Our starting design is an 82-residue minibinder, two helices followed by a long tail, set against a bacterial cupin.

The target: MSEKKYQQFIMNDFNTEKDDIGTLMFRLDDEKVSGIPFFTDCAWVWPKPGEIVMEAEAHTHDFDEIVTVFGSNPDDPQDLGAEVEFWLDDEQYILTKSTIIWVPKGLKHCPIIFRNVQRPIFHYIVGDAARYNA

The starting binder: RKEHLGLDDPEVKAVASEMRETRDEIRELKSFLHKNPGDPDAEELRAEIARLRQELKDLIEEFQELTGNPNIAHFDGEGISH

Backbone model:
Amino acid sequence: MSEKKYQQFIMNDFNTEKDDIGTLMFRLDDEKVSGIPFFTDCAWVWPKPGEIVMEAEAHTHDFDEIVTVFGSNPDDPQDLGAEVEFWLDDEQYILTKSTIIWVPKGLKHCPIIFRNVQRPIFHYIVGDAARYNA
Amino acid sequence: RKEHLGLDDPEVKAVASEMRETRDEIRELKSFLHKNPGDPDAEELRAEIARLRQELKDLIEEFQELTGNPNIAHFDGEGISH
Repeated sequence: MSEKKYQQFIMNDFNTEKDDIGTLMFRLDDEKVSGIPFFTDCAWVWPKPGEIVMEAEAHTHDFDEIVTVFGSNPDDPQDLGAEVEFWLDDEQYILTKSTIIWVPKGLKHCPIIFRNVQRPIFHYIVGDAARYNA
Repeated sequence: RKEHLGLDDPEVKAVASEMRETRDEIRELKSFLHKNPGDPDAEELRAEIARLRQELKDLIEEFQELTGNPNIAHFDGEGISH
């Protein structure tokens, strides 16, 4: 090995995938690390007026999940810079602050909709499974 | 001129479900090919992925027409896990 002892744990060589709404920067799961106990998708959502449907269908899965929306206002980290609509079961939540949401396994969740994104939002998901398998 | 439908409309839900299923199938096939690059069916599976990507594009257009919303995230065909 021509690199440091733990370089294989420091990962930044991902294929990024994008559309006009955002960039999926990282997908870490058991494809990258055999035996990993959790997965994460990490994306930037770029500024865009109007409504963005990030996920249209409510669903459930057999693992716990963390869903995040973090704003990028350097003067106010709590400022999300958008309105994000998120559903837990049949209850609608409207987020205007940087937020972490715990979705226990089996809890129905989504849609998730972003509105009037004024600054980049970092949006990532972590699940306690080796890969996403809804 | 059609009236635009909300996300709770059954027709929109049906299209959204097909989009999700199509994305999941693409993801599964890509994972299989990554783990099995020398599989004898690899070329057929790549062709199937291409067909599914076209099907997903068609479903996205249907969703946009039904809802009147041009902006649904698909991140080049795989979406983000939720």

All the structures and binding effects here come from computation, and none from measurement.

The binder's first helix offers Arg20 and Arg23 to the target's Glu55. Its tail pairs backbone to backbone with the target's Val53, lays Phe75 against the strand around Leu24, and ends with His82 among the target's hydrophobic residues and histidines. Every mutation is made in the binder.

## Trial 1: Positions 7, 30, 34 and 72

The combination of p.Leu7His, p.Lys30Gln, p.His34Pro and p.Ile72Thr is predicted to impair binding. The variant finds no reliable placement, so we cannot read its contacts. The original residues supplied hydrophobic packing and a salt bridge to the target's Glu17. Proline may also disturb the helix, but we cannot single it out.

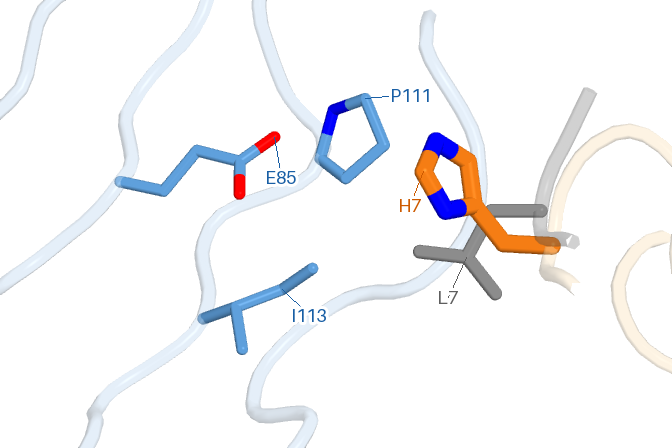
The mutation p.Leu7His near Glu85, Pro111 and Ile113, with the old side chain gray, the new one orange and target residues blue. Only one of the repeated predictions is pictured each time, with dashes for its possible hydrogen bonds; the discussion ignores those that don't recur across predictions.

## Trial 2: Positions 17 and 74

With p.Ser17Lys and p.His74Asn, the modelled interaction gets stronger. On the first helix, serine only grazed the target's Glu57, whereas the longer, positive lysine rests against it, as binder Ala16 and Arg20 now do. In the tail, Asn74 keeps the backbone hydrogen bond to the target's Asp19. A better fit around Glu57 is a plausible cause, and both mutations carry forward.

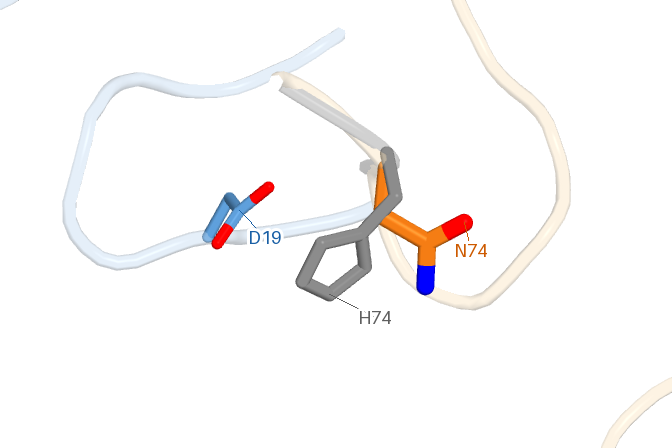
The mutation p.His74Asn beside the target's Asp19.

## Trial 3: Position 7

On its own, p.Leu7Tyr outperforms the best design so far in silico. In this early loop, leucine touched the target's Pro111 and Ile113. Tyrosine keeps Ile113, reaches Val53 and hydrogen-bonds to Glu51. A ring with a polar tip seems to suit a hydrophobic patch bordered by an acid, and we keep it.

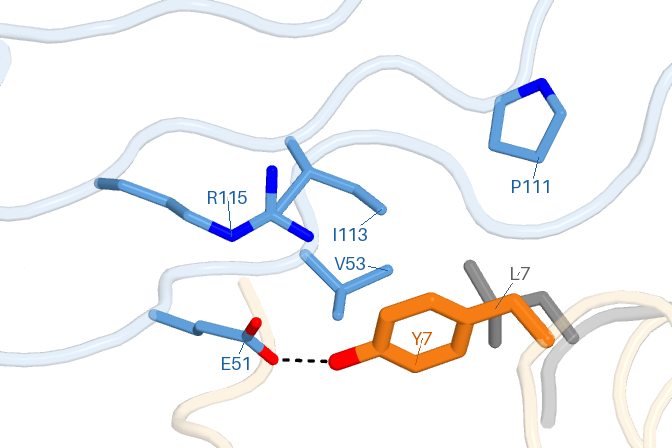
The mutation p.Leu7Tyr with target Glu51, Val53, Pro111, Ile113 and Arg115.

## Trial 4: Position 24

The mutation p.Asp24Asn leaves predicted binding about the same. This helix residue brushes the target's Ala134 before and Tyr132 afterwards, so its charge probably matters little. We retain aspartate.

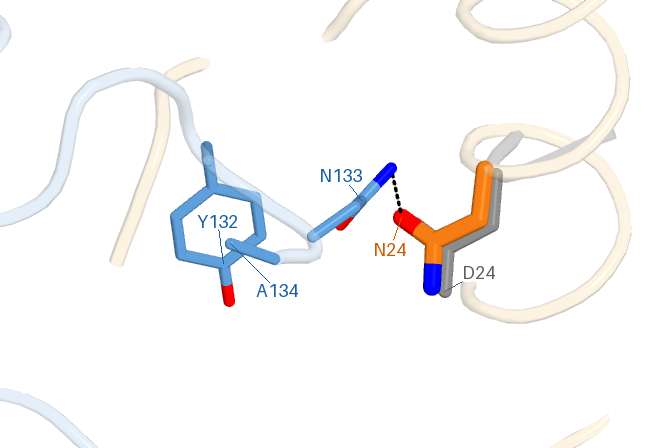
The mutation p.Asp24Asn near target Tyr132, Asn133 and Ala134.

## Trial 5: Positions 7, 74 and 81

A variant with p.Tyr7Leu, p.Asn74Ser and p.Ser81Ala underperforms in silico. Leu7 gives up the target's Glu51 and Val53, and Ala81 loses the side-chain hydrogen bond to the target's Asp41. Ser74 preserves its backbone bond. Given the third trial, losing tyrosine is a reasonable suspect, and we keep none of these.

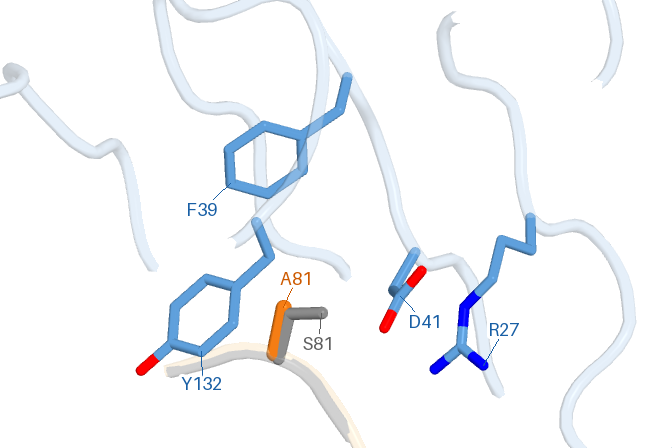
The mutation p.Ser81Ala with target Arg27, Phe39, Asp41 and Tyr132.

## Trial 6: Positions 34, 72, 81 and 82

Together, p.His34Lys, p.Ile72Val, p.Ser81Ala and p.His82Tyr are predicted to improve binding. At the tail's end, Tyr82 keeps histidine's contacts, including the hydrogen bond to the target's His123, and now lies against that residue too. The others give up contact: Lys34 leaves the target's Glu31, Val72 loosens from Val53, and Ala81 holds Asp41 by its backbone alone. The larger ring may fill its pocket better, though it is not tested separately. All four carry forward.

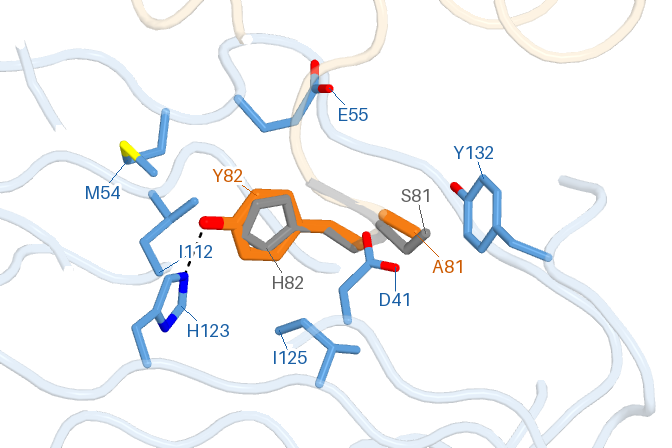
The mutations p.His82Tyr and p.Ser81Ala with target Asp41, Met54, Glu55, Ile112, His123, Ile125 and Tyr132.

## Trial 7: Positions 17, 72, 80 and 81

Under p.Lys17Ala, p.Val72Ile, p.Ile80Phe and p.Ala81Asp, the modelled interaction gets much weaker. Ala17 nearly loses the target's Glu57, while Ile72 regains Val53. Phe80 trades the target's Met54 for a broad patch including Leu24, Ala43 and His123. Asp81 forms a salt bridge with the target's Arg27 but sits close to its Asp41. Repulsion or crowding may outweigh the added contacts, and we discard the set.

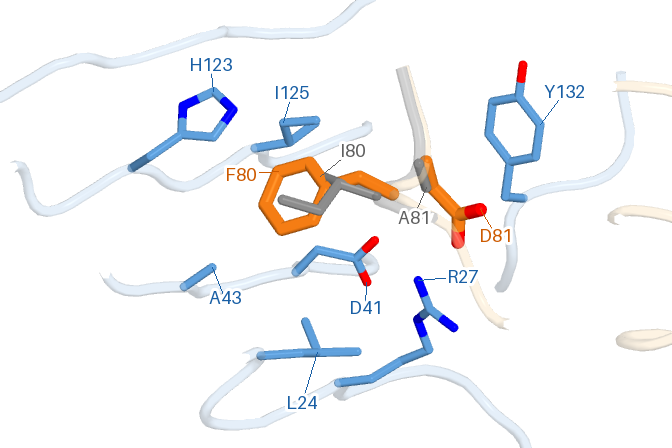
The mutations p.Ile80Phe and p.Ala81Asp with target Leu24, Arg27, Asp41, Ala43, His123, Ile125 and Tyr132.

## Trial 8: Positions 17, 80, 81 and 82

Next come p.Lys17Ser, p.Ile80Phe, p.Ala81Ser and p.Tyr82His, which underperform badly in silico. The serines hydrogen-bond to the target's Glu57 and Asp41, respectively, while His82 no longer leans on the target's His123 and Ile125. Phe80 takes the same patch as before. It is common to both large drops, which suggests its bulk fits poorly, although three earlier changes are also undone here. Nothing is retained.

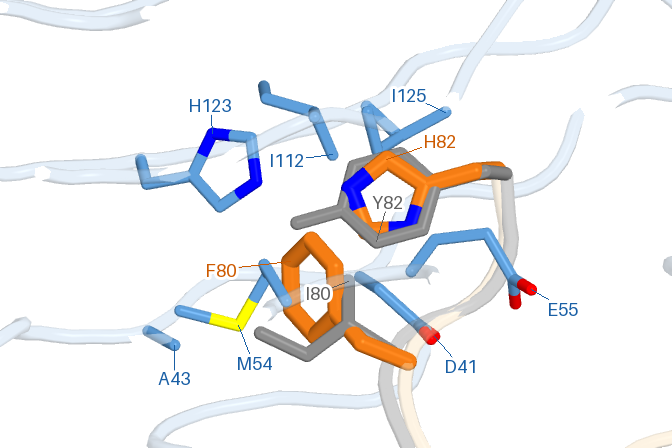
The mutations p.Tyr82His and p.Ile80Phe with target Asp41, Ala43, Met54, Glu55, Ile112, His123 and Ile125.

## Trial 9: Positions 20, 30 and 63

The helix mutations p.Arg20Tyr, p.Lys30Leu and p.Phe63Leu are predicted to impair binding severely. No trustworthy binding arrangement emerges. Arg20 had linked the target's Glu55, Glu57, His59 and Tyr132, Lys30 had paired with its Glu17, and Phe63 had covered its Val53 and Ala56. Removing positive charges facing acids is a plausible cause, and we drop the variant.

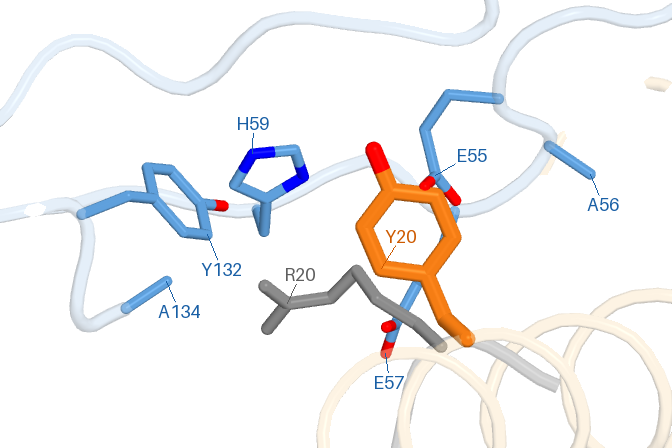
The mutation p.Arg20Tyr, laid onto the earlier design's pose, with target Glu55, Ala56, Glu57, His59, Tyr132 and Ala134.

## Trial 10: Positions 17 and 76

With p.Lys17Ala and p.Asp76Gly, the modelled interaction hardly changes. Ala17 pulls back from the target's Glu57, and Gly76 removes an acid that sat beside the target's Glu17. A loss and a relief may cancel, or both may be minor. Neither is adopted.

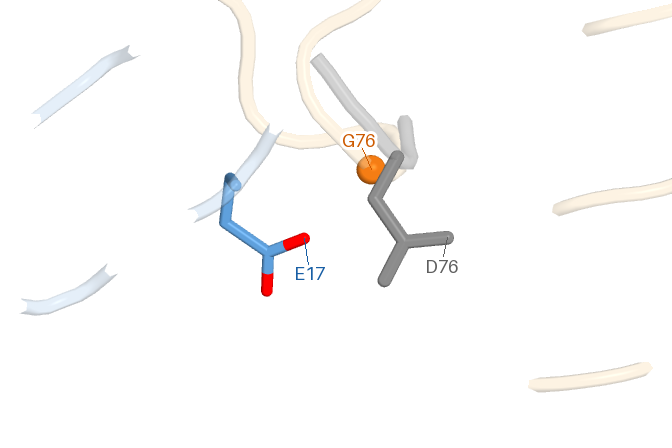
The mutation p.Asp76Gly beside the target's Glu17.

## Trial 11: Positions 24, 35 and 53

The variant carrying p.Asp24Asn, p.Lys35Gly and p.Arg53Lys outperforms the best design so far in silico. Asn24 remains at the fringe, and binder position 53 has no lasting target contact either way. Gly35 removes a positive charge near the target's Arg131, at the cost of packing against Glu31. Since p.Asp24Asn alone was neutral earlier, reduced repulsion is an appealing but unproven explanation. All three carry forward.

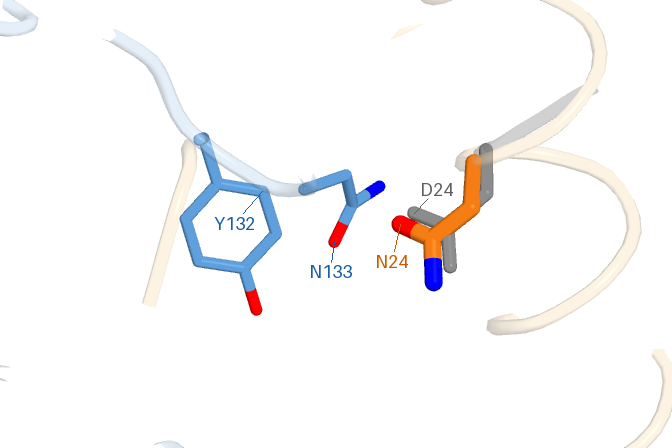
The mutation p.Asp24Asn near target Tyr132 and Asn133.

## Trial 12: Position 76

In silico, p.Asp76Glu performs about level with the best design so far. Glutamate still touches the target's Glu17 but avoids the close approach of like charges. That repulsion appears to cost little, and aspartate stays.

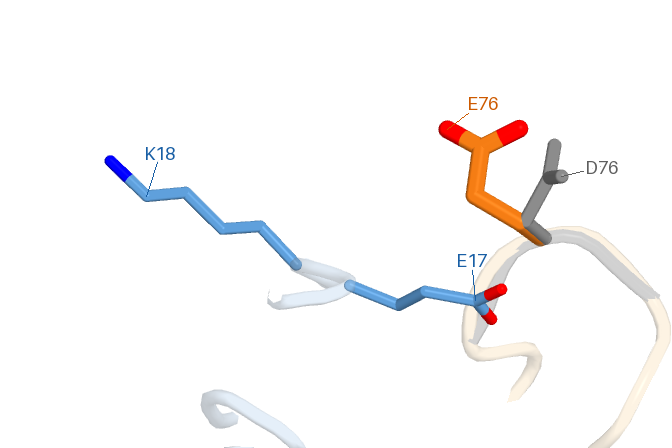
The mutation p.Asp76Glu with target Glu17 and Lys18.

## Trial 13: Positions 23, 34, 73 and 74

Introducing p.Arg23Ser, p.Lys34Glu, p.Ala73Leu and p.Asn74Asp makes the modelled interaction weaker. Ser23 loses the salt bridge to the target's Glu55, and the backbone bonds from binder positions 74 and 75 to the target's Asp19 vanish, perhaps because Asp74 repels it. Glu34 gains a salt bridge to the target's Lys32, and Leu73 adds packing against Gly22 and Ile52. These apparently do not compensate, so we leave the set behind.

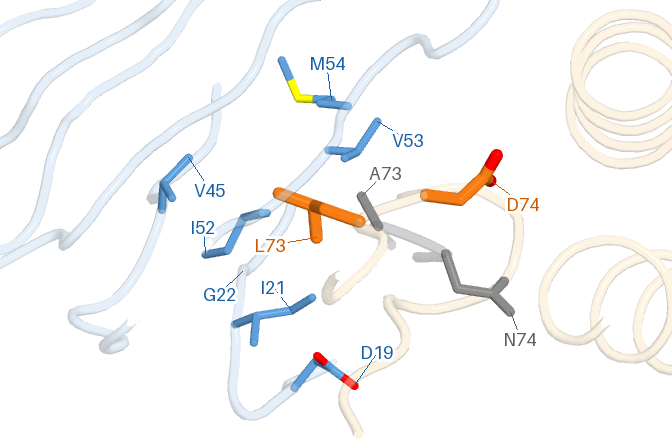
The mutations p.Ala73Leu and p.Asn74Asp with target Asp19, Ile21, Gly22, Val45, Ile52, Val53 and Met54.

## Trial 14: Positions 7, 18, 28 and 76

Combining p.Tyr7Leu, p.Glu18Gln, p.Glu28Ala and p.Asp76Gly leaves predicted binding essentially unchanged. Binder positions 18 and 28 had little or no contact, and Gly76 withdraws from the target's Glu17. Leu7 retreats to the target's Pro111, but binder Leu5 steps in against Glu51 and Ile113. That, or shedding three acids, may offset the lost tyrosine. The best design so far stands.

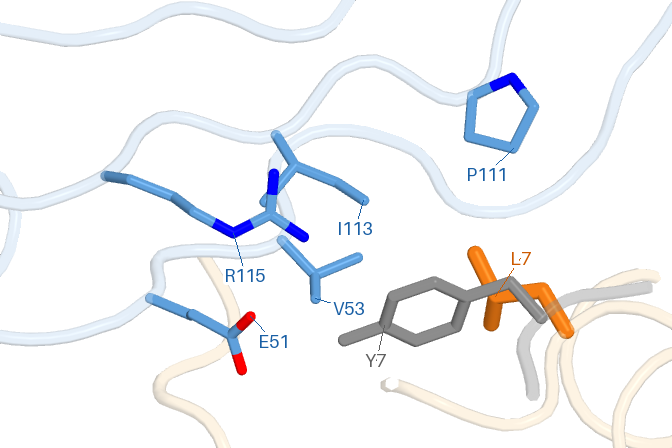
The mutation p.Tyr7Leu with target Glu51, Val53, Pro111, Ile113 and Arg115.

## Trial 15: Positions 20, 27 and 80

The set p.Arg20Ser, p.Arg27Lys and p.Ile80Val is predicted to impair binding. Val80 still meets the target's Met54. Ser20 hydrogen-bonds to the target's Glu55 and Glu57, but loses the salt bridge and the reach to His59 and Tyr132. Binder Lys27 loses the target's Asp41 and Tyr132 while staying near the target's own Arg27. Arginine's long reach and broad charged tip probably matter, and we keep none of the three.

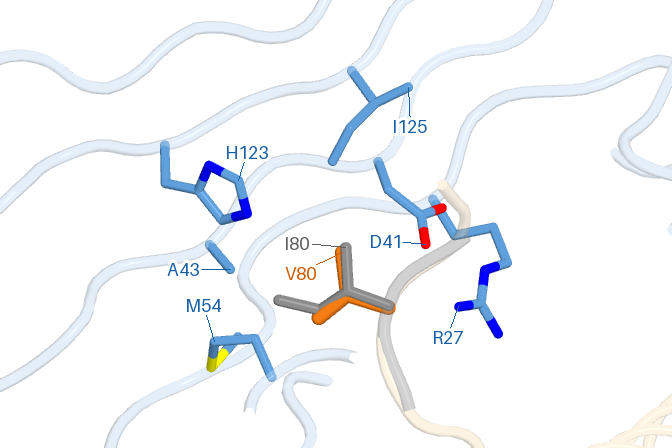
The mutation p.Ile80Val with target Arg27, Asp41, Ala43, Met54, His123 and Ile125.

## Trial 16: Positions 23, 63, 80 and 82

With p.Arg23Ala, p.Phe63Leu, p.Ile80Phe and p.Tyr82Trp, the design underperforms by a wide margin in silico. Ala23 abandons the target's Glu55, and Leu63 loses most of its packing. Trp82 reaches the target's Val67 and Phe114 but forfeits the hydrogen bond to His123, while Phe80 again presses on Leu24 and Ala43. The two larger rings may overfill the site, though the helix losses could matter as much. We set this aside.

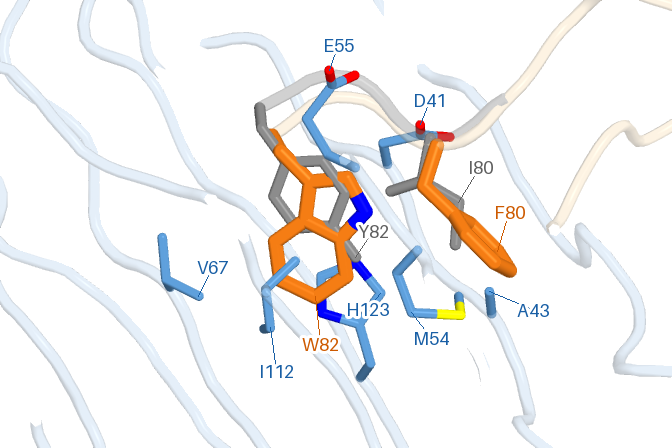
The mutations p.Tyr82Trp and p.Ile80Phe with target Asp41, Ala43, Met54, Glu55, Val67, Ile112 and His123.

## Trial 17: Positions 16, 17, 71 and 75

After p.Ala16Val, p.Lys17Glu, p.Asn71Ser and p.Phe75Tyr, the modelled interaction is far weaker. Val16 loses the target's Ala56, and binder Glu17 loses contact with Glu57, as we might expect of two acids. Ser71 keeps the backbone pairing but drops a side-chain bond to the backbone of the target's Glu51. Tyr75 gains a bond to the backbone of the target's Trp44 but leaves Ile21. We cannot apportion the loss, and nothing carries forward.

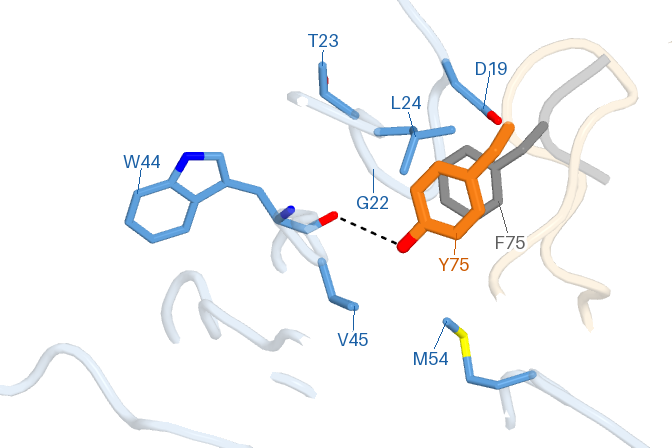
The mutation p.Phe75Tyr with target Asp19, Gly22, Thr23, Leu24, Trp44, Val45 and Met54.

## Trial 18: Positions 23 and 27

The pair p.Arg23Ala and p.Arg27Met is predicted to impair binding sharply. Salt bridges to the target's Glu55 and Asp41 go with them, although binder Arg20 switches its own from Glu57 to Glu55. Met27 still rests on the target's Tyr132 and escapes the like charge of the target's Arg27. The bridges seem worth more than that relief, so both arginines stay.

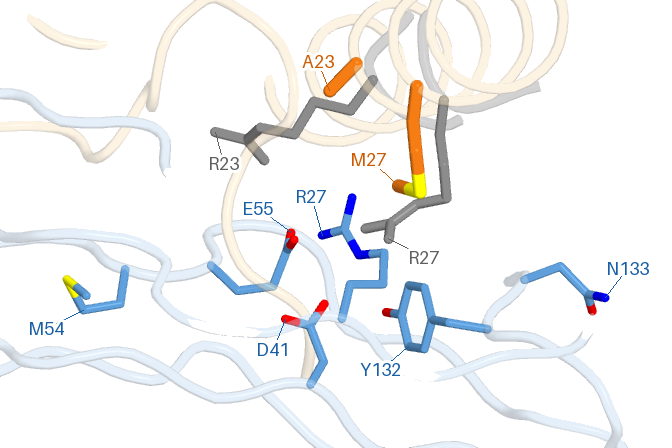
The mutations p.Arg27Met and p.Arg23Ala with target Arg27, Asp41, Met54, Glu55, Tyr132 and Asn133.

## Trial 19: Positions 7 and 34

With p.Tyr7His and p.Lys34Thr, the design underperforms in silico. His7 shifts to the target's Trp87 and Pro111, leaving Glu51, Val53 and Ile113. Thr34 loses the contact Lys34 had come to make with the target's Glu31. The shorter side chains may simply fall short of their partners, and neither is kept.

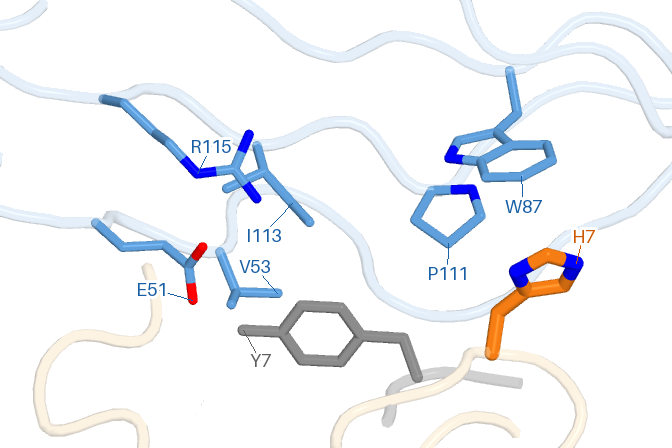
The mutation p.Tyr7His with target Glu51, Val53, Trp87, Pro111, Ile113 and Arg115.

## The design and its target

The overall best is the design from trial 11, which also inherits the mutations of trials 2, 3 and 6. It far outperforms the start in silico, with a confidently predicted interface.

Its sequence: RKEHLGYDDPEVKAVAKEMRETRNEIRELKSFLKGNPGDPDAEELRAEIARLKQELKDLIEEFQELTGNPNVANFDGEGIAY

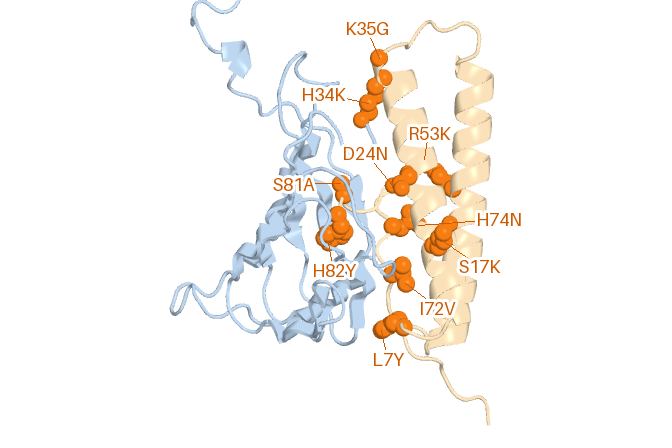
The whole final complex, with the target pale blue, the binder pale orange and side chains that differ from the start as orange spheres.

So what does this cupin want? The predictions favor a tail whose backbone bonds to the target's Asp19, Val53 and Asp41, supported by binder Asn71 and Phe75. They favor a medium-sized hydrophobic residue at binder position 80, a small uncharged one at 81, and tyrosine at 82, where it can both pack and hydrogen-bond to the target's His123.

On the first helix, they favor arginines at 20, 23 and 27 facing the target's Glu57, Glu55 and Asp41. Binder Phe63 covers the target's Val53 and Ala56, and tyrosine at 7 spans Glu51 and the neighboring hydrophobic patch. Binder positions 24 and 76 look tolerant.

The predictions disfavor stripping those arginines, putting acids at binder positions 17, 74 or 81, and enlarging 80 to phenylalanine or 82 to tryptophan, even where that adds contacts. Most of these preferences are inferred from mutations made together, and only the gain from Tyr7 is shown in isolation.